Designing an antibody Fv against an archaeal lipoate–protein ligase

Target sequence: MRTITHVYKPKDGKMIRVILALDNGKISKVVFAGDFFIDPPEKIKELENTLNGKGIEEALHLIETLLGEKVNLIGCSIEDFKKALHEAYTKSRA

Starting Fv: VH: EVQLVESGGGLVQPGGSLRLSCAASGFSISDGEIHWVRQAPGKGLEWVAYINLEIGLIDYADSVKGRFTISADTSKNTAYLQMNSLRAEDTAVYYCARNDFSFGGPGFVGLDYWGQGTLVTVSS VL: DIQMTQSPSSLSASVGDRVTITCRASQDVESLLAWYQQKPGKAPKLLIYSADNLESGVPSRFSGSGSGTDFTLTISSLQPEDFATYYCQQLSITPFTFGQGTKVEIK

Folding the sequences together gives this model.
Amino acid sequence: MRTITHVYKPKDGKMIRVILALDNGKISKVVFAGDFFIDPPEKIKELENTLNGKGIEEALHLIETLLGEKVNLIGCSIEDFKKALHEAYTKSRA
Amino acid sequence: EVQLVESGGGLVQPGGSLRLSCAASGFSISDGEIHWVRQAPGKGLEWVAYINLEIGLIDYADSVKGRFTISADTSKNTAYLQMNSLRAEDTAVYYCARNDFSFGGPGFVGLDYWGQGTLVTVSS
Amino acid sequence: DIQMTQSPSSLSASVGDRVTITCRASQDVESLLAWYQQKPGKAPKLLIYSADNLESGVPSRFSGSGSGTDFTLTISSLQPEDFATYYCQQLSITPFTFGQGTKVEIK
């Protein structure tokens, strides 16, 4: 298992810190932290739990799906979450 | 005043076990990261393991995986390092140290408080 | 694992000198880097966190710079209490490796 911390700073948004633990290239734990606001607040935990066991391609799709409906994001966008996770994953493979 | 106090070091034969304690005061270990860092006599610093109770992450250096276990008791505000199957190369001063982790912020990156260390000697 | 290479391994300097220590990471660690001072028989002390932020209570003669793979610790005017060993550490990817250390001695 390998744990990666990555800090993504979107051009016009709040920083997103991704803490990513990988096991055999699949997500065993992910945490999104930062000054962004998400409503309903439980949605971030739901996303994090749903990404467990997923590969990167499926994880990026799930971010779009889970944050794309009935979720208010302030300080960042769905694309920011996807980029933050993808960059963290890419960093683990370098 | 933030303080970390290590204890439990001593002399042990190869293959033996020891449990180190890291008693914290001035902050709750539930809100931070506790790291173990060791230093062999006359050598540099080597990261060993960490625990972050807020987000539920634990990880180890490859040299200790499967032999060492990090844990915590929040009611005692204390972290532990259980060291099994000890080897001569595990001989070192063991420090515990805090990373002031903030879940909702940009994150502090550095071990800002350290204990004074406890010596572990593994010798036949 | 990310290798952290410090340069130089040791140096001799006089009080009042400007001292520069470098740390190179084998891959991009962003700004997830810390600098420590350690005196003989003592625990390390944090000087710089997140690459370039001065820790509270650390004299302003210490500064950090860099991001990515190349980092620098600078002591603008060396003082007698600064004779110590200095370490960098990356906190980007486990294991959170340290550099091998730089010993600063009085000339």

The site spans the target's β-strands, including Arg2 to Val7, Arg17, Ile19, Lys29 and Val31, plus helical Lys91. Initially, the antibody's light chain (LC) lies along the first strand, while its heavy chain (HC) covers Ile19 and Val31. Numbering is sequential along each chain. All structures and binding effects here are computed estimates that experiments would need to confirm.

1. Would HC G107R be expected to raise or lower binding relative to the starting design? Prediction: raise it. Neither glycine nor arginine at this CDR-H3 position touches the target steadily, so contacts do not explain the gain. This design becomes the current lead.

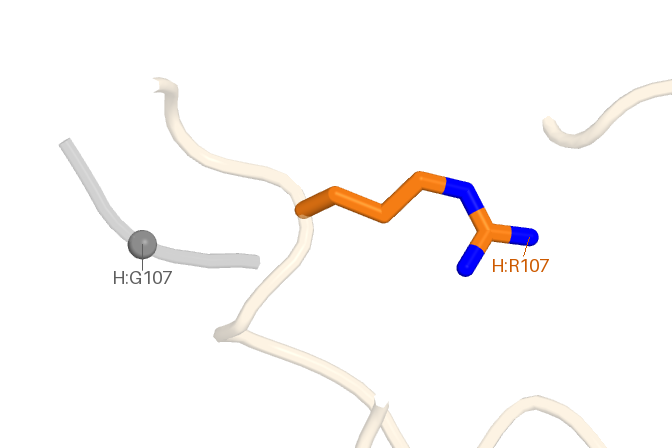
HC G107R, with no target residue near enough to draw; close-ups show old side chains gray, new ones orange and target residues blue. Dashes in these pictures mark polar contacts in a single prediction; only those that persist from model to model count as bonds in the text.

2. Is LC E30Q+L32M+I93L affinity-enhancing, affinity-reducing or neutral? Prediction: neutral, so the lead stays. In CDR-L1, Gln30 gives up glutamate's contacts with target His6 and Lys91, but LC Asp28 gains a salt bridge to that lysine, perhaps compensating. Met32 still rests on target Thr5, and Leu93 in CDR-L3 still covers target Arg2 and Ile4.

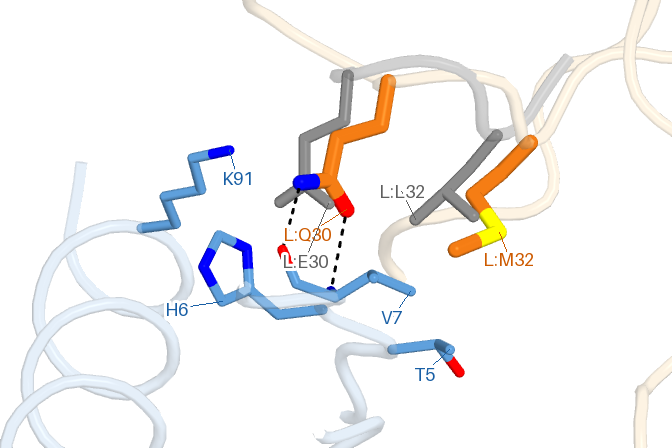
LC E30Q+L32M beside target Thr5, His6, Val7 and Lys91.

3. Does binding go down after LC E30Q alone? Prediction: no, it stays level, and the lead stands. Glutamine replaces the salt bridge to target Lys91 with a hydrogen bond, leaves His6 and keeps its bond to the Val7 backbone. A negative charge therefore seems dispensable here.

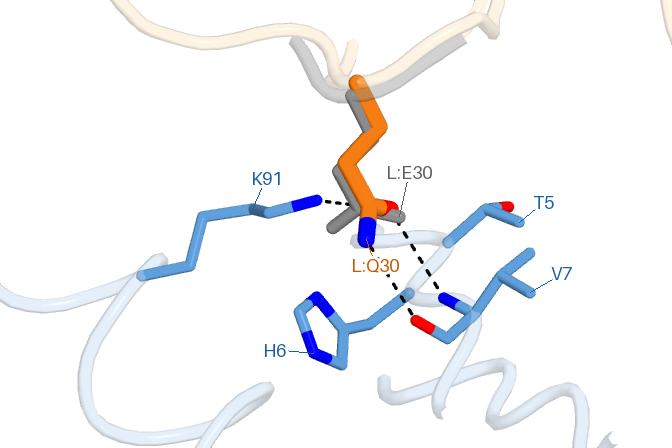
LC E30Q beside target Thr5, His6, Val7 and Lys91.

4. Will the target be bound less tightly after HC R107L plus LC E30Q+L32M? Prediction: no, more tightly. Leu107 packs against target Arg17, which arginine did not, and may suit that positively charged neighbor better. Gln30 bonds as before, while Met32 reaches target His6 as well as Thr5. No single mutation can take the credit, and all three enter the current lead.

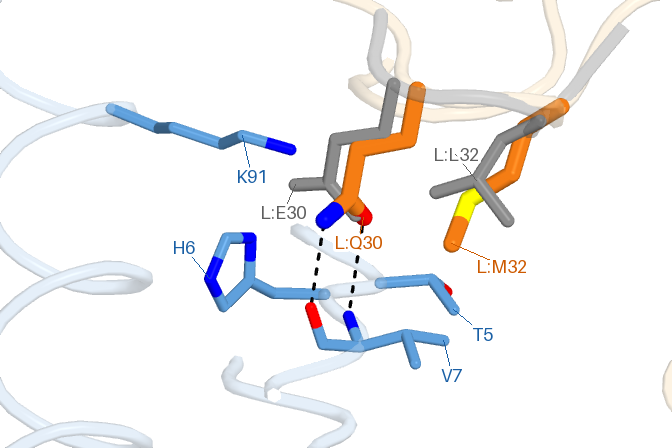
LC E30Q+L32M near target Thr5, His6, Val7 and Lys91.

5. Would HC D59S strengthen or weaken binding? Prediction: neither. In the current lead, this CDR-H2 aspartate only grazes target Met1, Arg2 and Thr3, and serine brushes just Met1. There is apparently little to lose, and Asp59 stays.

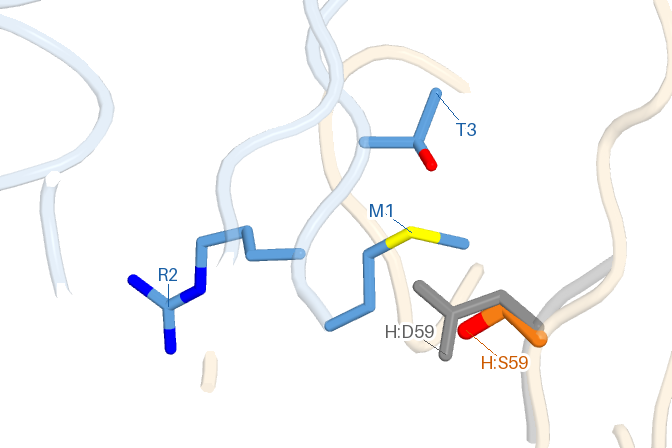
HC D59S beside target Met1, Arg2 and Thr3.

6. How should HC F103D be classified: enhancing, reducing or neutral? Prediction: neutral. This CDR-H3 position trades nonpolar contact with target Val31 and Ala33 for a salt bridge to Lys45. The two effects may cancel, and the lead keeps phenylalanine.

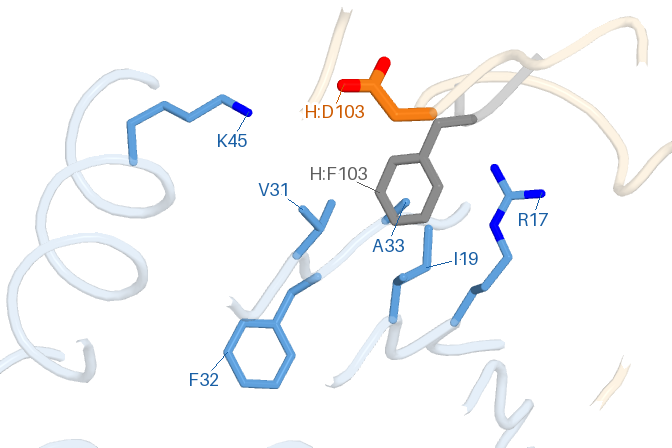
HC F103D with target Arg17, Ile19, Val31, Ala33 and Lys45.

7. Does binding drop with HC F101Y? Prediction: no, it holds steady, so Phe101 remains. Either ring in CDR-H3 lies against target Ile19, and the added hydroxyl finds no target partner. LC Gln27 gains a bond to the target's Lys91 backbone, without evident benefit.

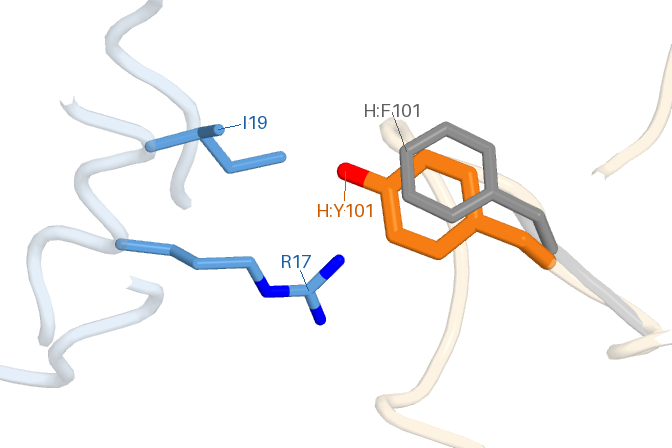
HC F101Y beside target Arg17 and Ile19.

8. Is the target held less tightly after HC G105N? Prediction: yes, less tightly, and the mutation is dropped. Glycine's backbone hydrogen-bonds to target Arg17, whereas asparagine scarcely reaches it. HC Pro106 also replaces Leu107 against that arginine. CDR-H3 may need glycine's flexibility to settle here.

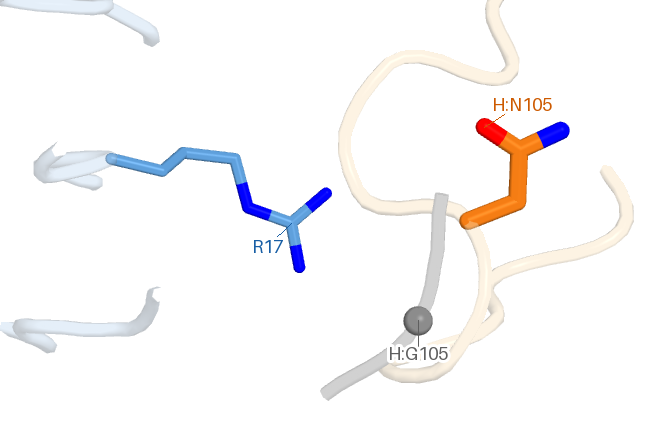
HC G105N beside target Arg17.

9. Should HC Y50L raise or lower binding? Prediction: raise it, giving a new lead. Tyrosine in CDR-H2 only skims target Thr3, and leucine makes no lasting contact. Other contacts fade, including the bond from HC Gly105 to target Arg17, so the contacts leave this gain unexplained.

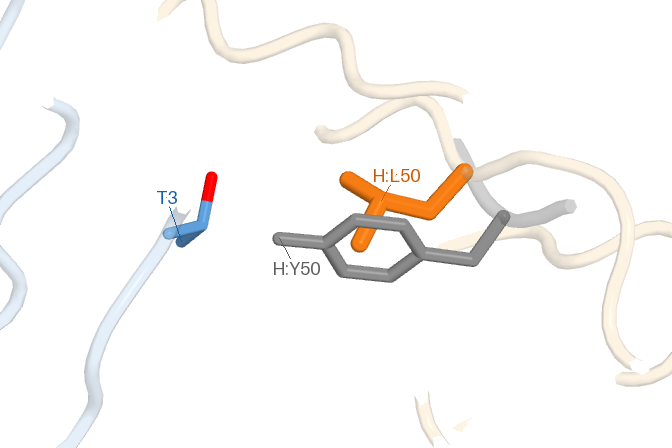
HC Y50L near target Thr3.

10. Does HC L57F enhance affinity, reduce it or leave it alone? Prediction: it reduces affinity sharply, so Leu57 stays. Leucine in CDR-H2 touches target Thr3, while the ring also spreads over Ile19, Ala21, Lys29 and Val31. However, HC Ile55 loses its backbone hydrogen bond to target Lys29, suggesting that the extra bulk displaces the loop.

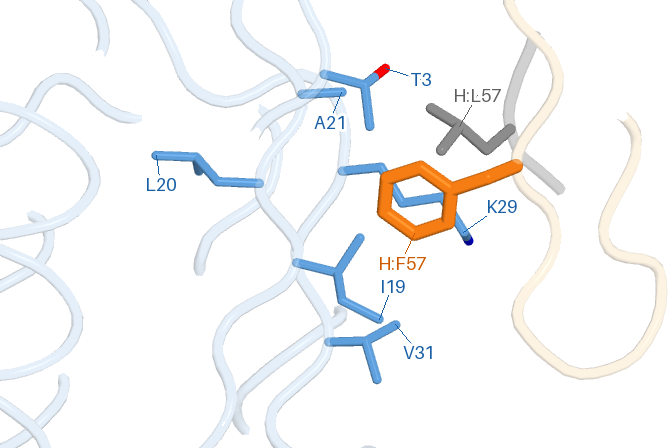
HC L57F among target Thr3, Ile19, Ala21, Lys29 and Val31.

11. Does binding fall after LC I93T? Prediction: yes, steeply, and the lead is unchanged. Threonine keeps isoleucine's contacts with target Ile4 and Lys91 and adds a hydrogen bond to His6. But the Fv shifts, and HC Ile55 loses its hold on target Lys29 and Val31. A larger nonpolar side chain probably seats CDR-L3 better.

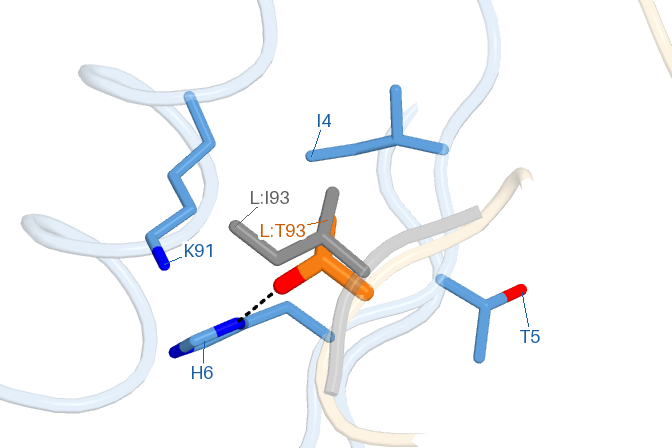
LC I93T with target Ile4, Thr5, His6 and Lys91, the old binder laid onto the new pose.

12. Will the grip loosen with HC L107E plus LC Q30D+T94S? Prediction: yes, so none is kept. Glu107 loses leucine's packing against target Arg17 and forms no salt bridge. Asp30 pairs with target Lys91 but releases the Val7 backbone, perhaps being too short. Ser94 preserves threonine's bonds to target Thr3 and adds one to Arg2. The cost cannot be assigned to one mutation.

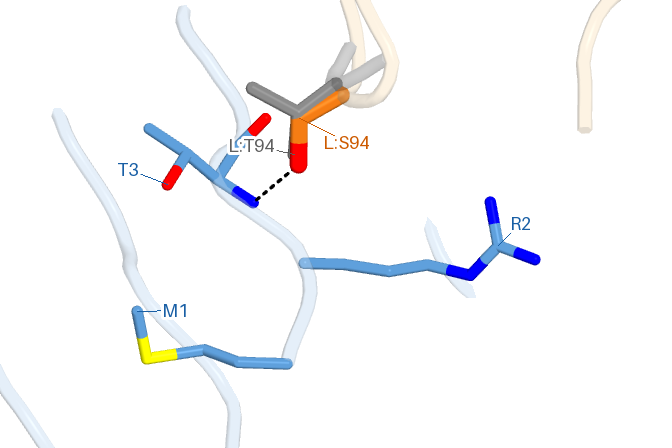
LC T94S beside target Met1, Arg2 and Thr3.

13. Would HC I55W be expected to raise or lower binding? Prediction: lower it, so Ile55 stays. Tryptophan covers target Ile19 and Val31 as isoleucine does, but the backbone bond to Lys29 disappears. Again, bulk in CDR-H2 seems to disturb the fit.

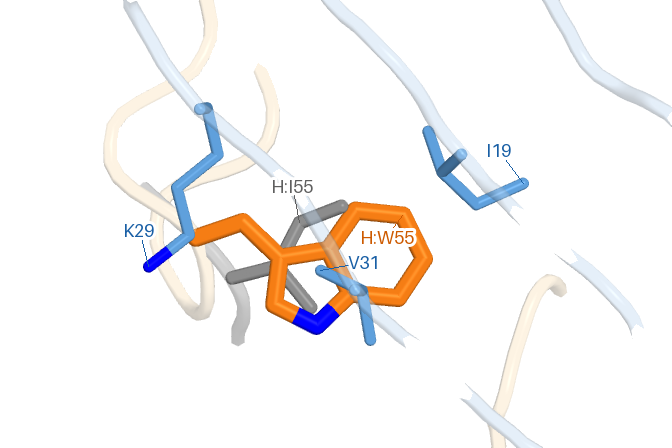
HC I55W with target Ile19, Lys29 and Val31.

14. Is LC Q27L enhancing, reducing or neutral? Prediction: neutral, and it is not carried forward. Glutamine in CDR-L1 only brushes target Lys91 and Ala94, while leucine rests on Ala94. That small contact at the target's very end probably adds little.

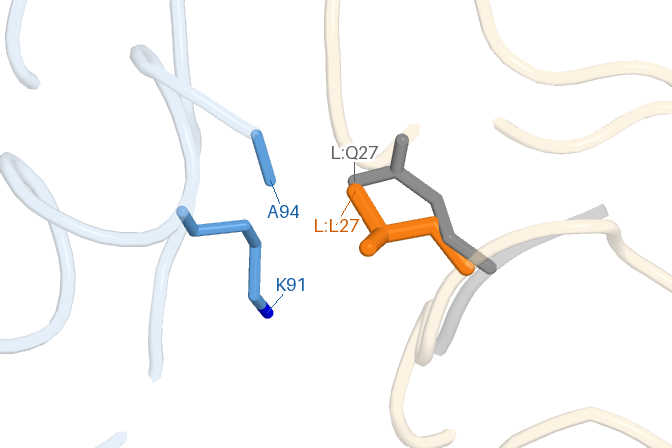
LC Q27L near target Lys91 and Ala94.

15. Does binding go down after HC F103L? Prediction: no, it goes up, and this design becomes the current lead. Leucine gives up the ring's packing on target Arg17 and Ile19, keeps Val31 and Ala33, and gains a backbone hydrogen bond to Arg17. It may let the loop settle while preserving the nonpolar contact that aspartate lost.

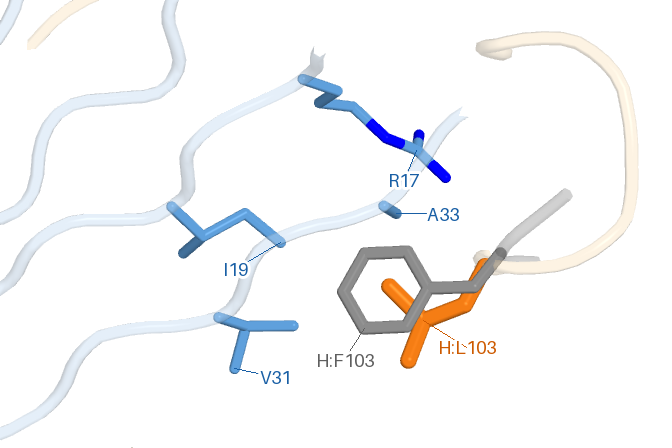
HC F103L with target Arg17, Ile19, Val31 and Ala33.

16. Will the target be bound less tightly after LC T94K? Prediction: yes, far less tightly, so Thr94 stays. Threonine ties CDR-L3 to the backbone of target Thr3 through both its main chain and its hydroxyl. With lysine, no reliable binding arrangement emerges. Its length, or its charge near target Arg2, may be responsible.

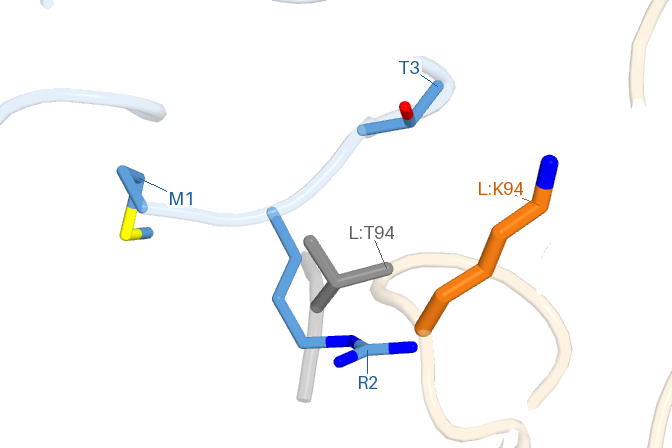
LC T94K beside target Met1, Arg2 and Thr3.

The best is design 15, carrying HC Y50L+F103L+G107L and LC E30Q+L32M. Its interface is modelled with confidence, and it is predicted to bind far better than the start.

Final Fv: VH: EVQLVESGGGLVQPGGSLRLSCAASGFSISDGEIHWVRQAPGKGLEWVALINLEIGLIDYADSVKGRFTISADTSKNTAYLQMNSLRAEDTAVYYCARNDFSLGGPLFVGLDYWGQGTLVTVSS VL: DIQMTQSPSSLSASVGDRVTITCRASQDVQSMLAWYQQKPGKAPKLLIYSADNLESGVPSRFSGSGSGTDFTLTISSLQPEDFATYYCQQLSITPFTFGQGTKVEIK

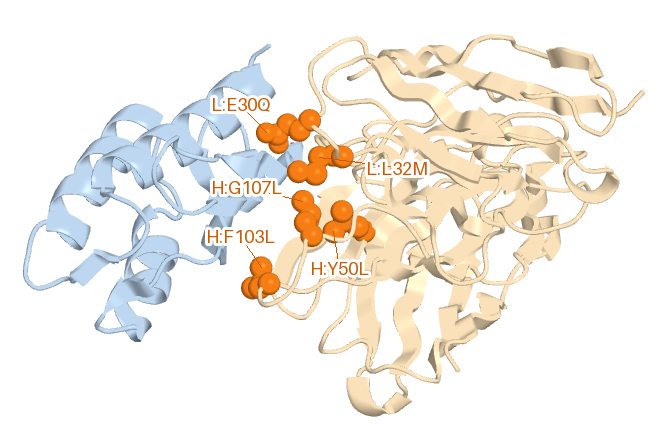
The final complex, target pale blue and binder pale orange, with side chains that differ from the start as orange spheres.

What does this target want? Along its first strand, the predictions favor backbone pairing from LC Ser92 and Thr94 to target Thr5 and Thr3. They favor a small hydroxyl side chain at LC 94, a nonpolar one such as isoleucine at LC 93, and glutamine or glutamate at LC 30 to reach target Val7 and Lys91.

Over target Ile19, Val31 and Ala33, they favor moderately sized nonpolar residues, HC Ile55 and Leu103, alongside a ring at HC 101. Near target Arg17, the preferred loop has HC Gly105 and Leu107. Leucine is also favored at HC 50, for unclear reasons.

The predictions argue against aromatic bulk at HC 55 or 57, asparagine at HC 105, threonine at LC 93 and lysine at LC 94. Extra contacts alone are a poor guide: every design that loses the backbone bond from HC 55 to target Lys29 is predicted to bind more weakly.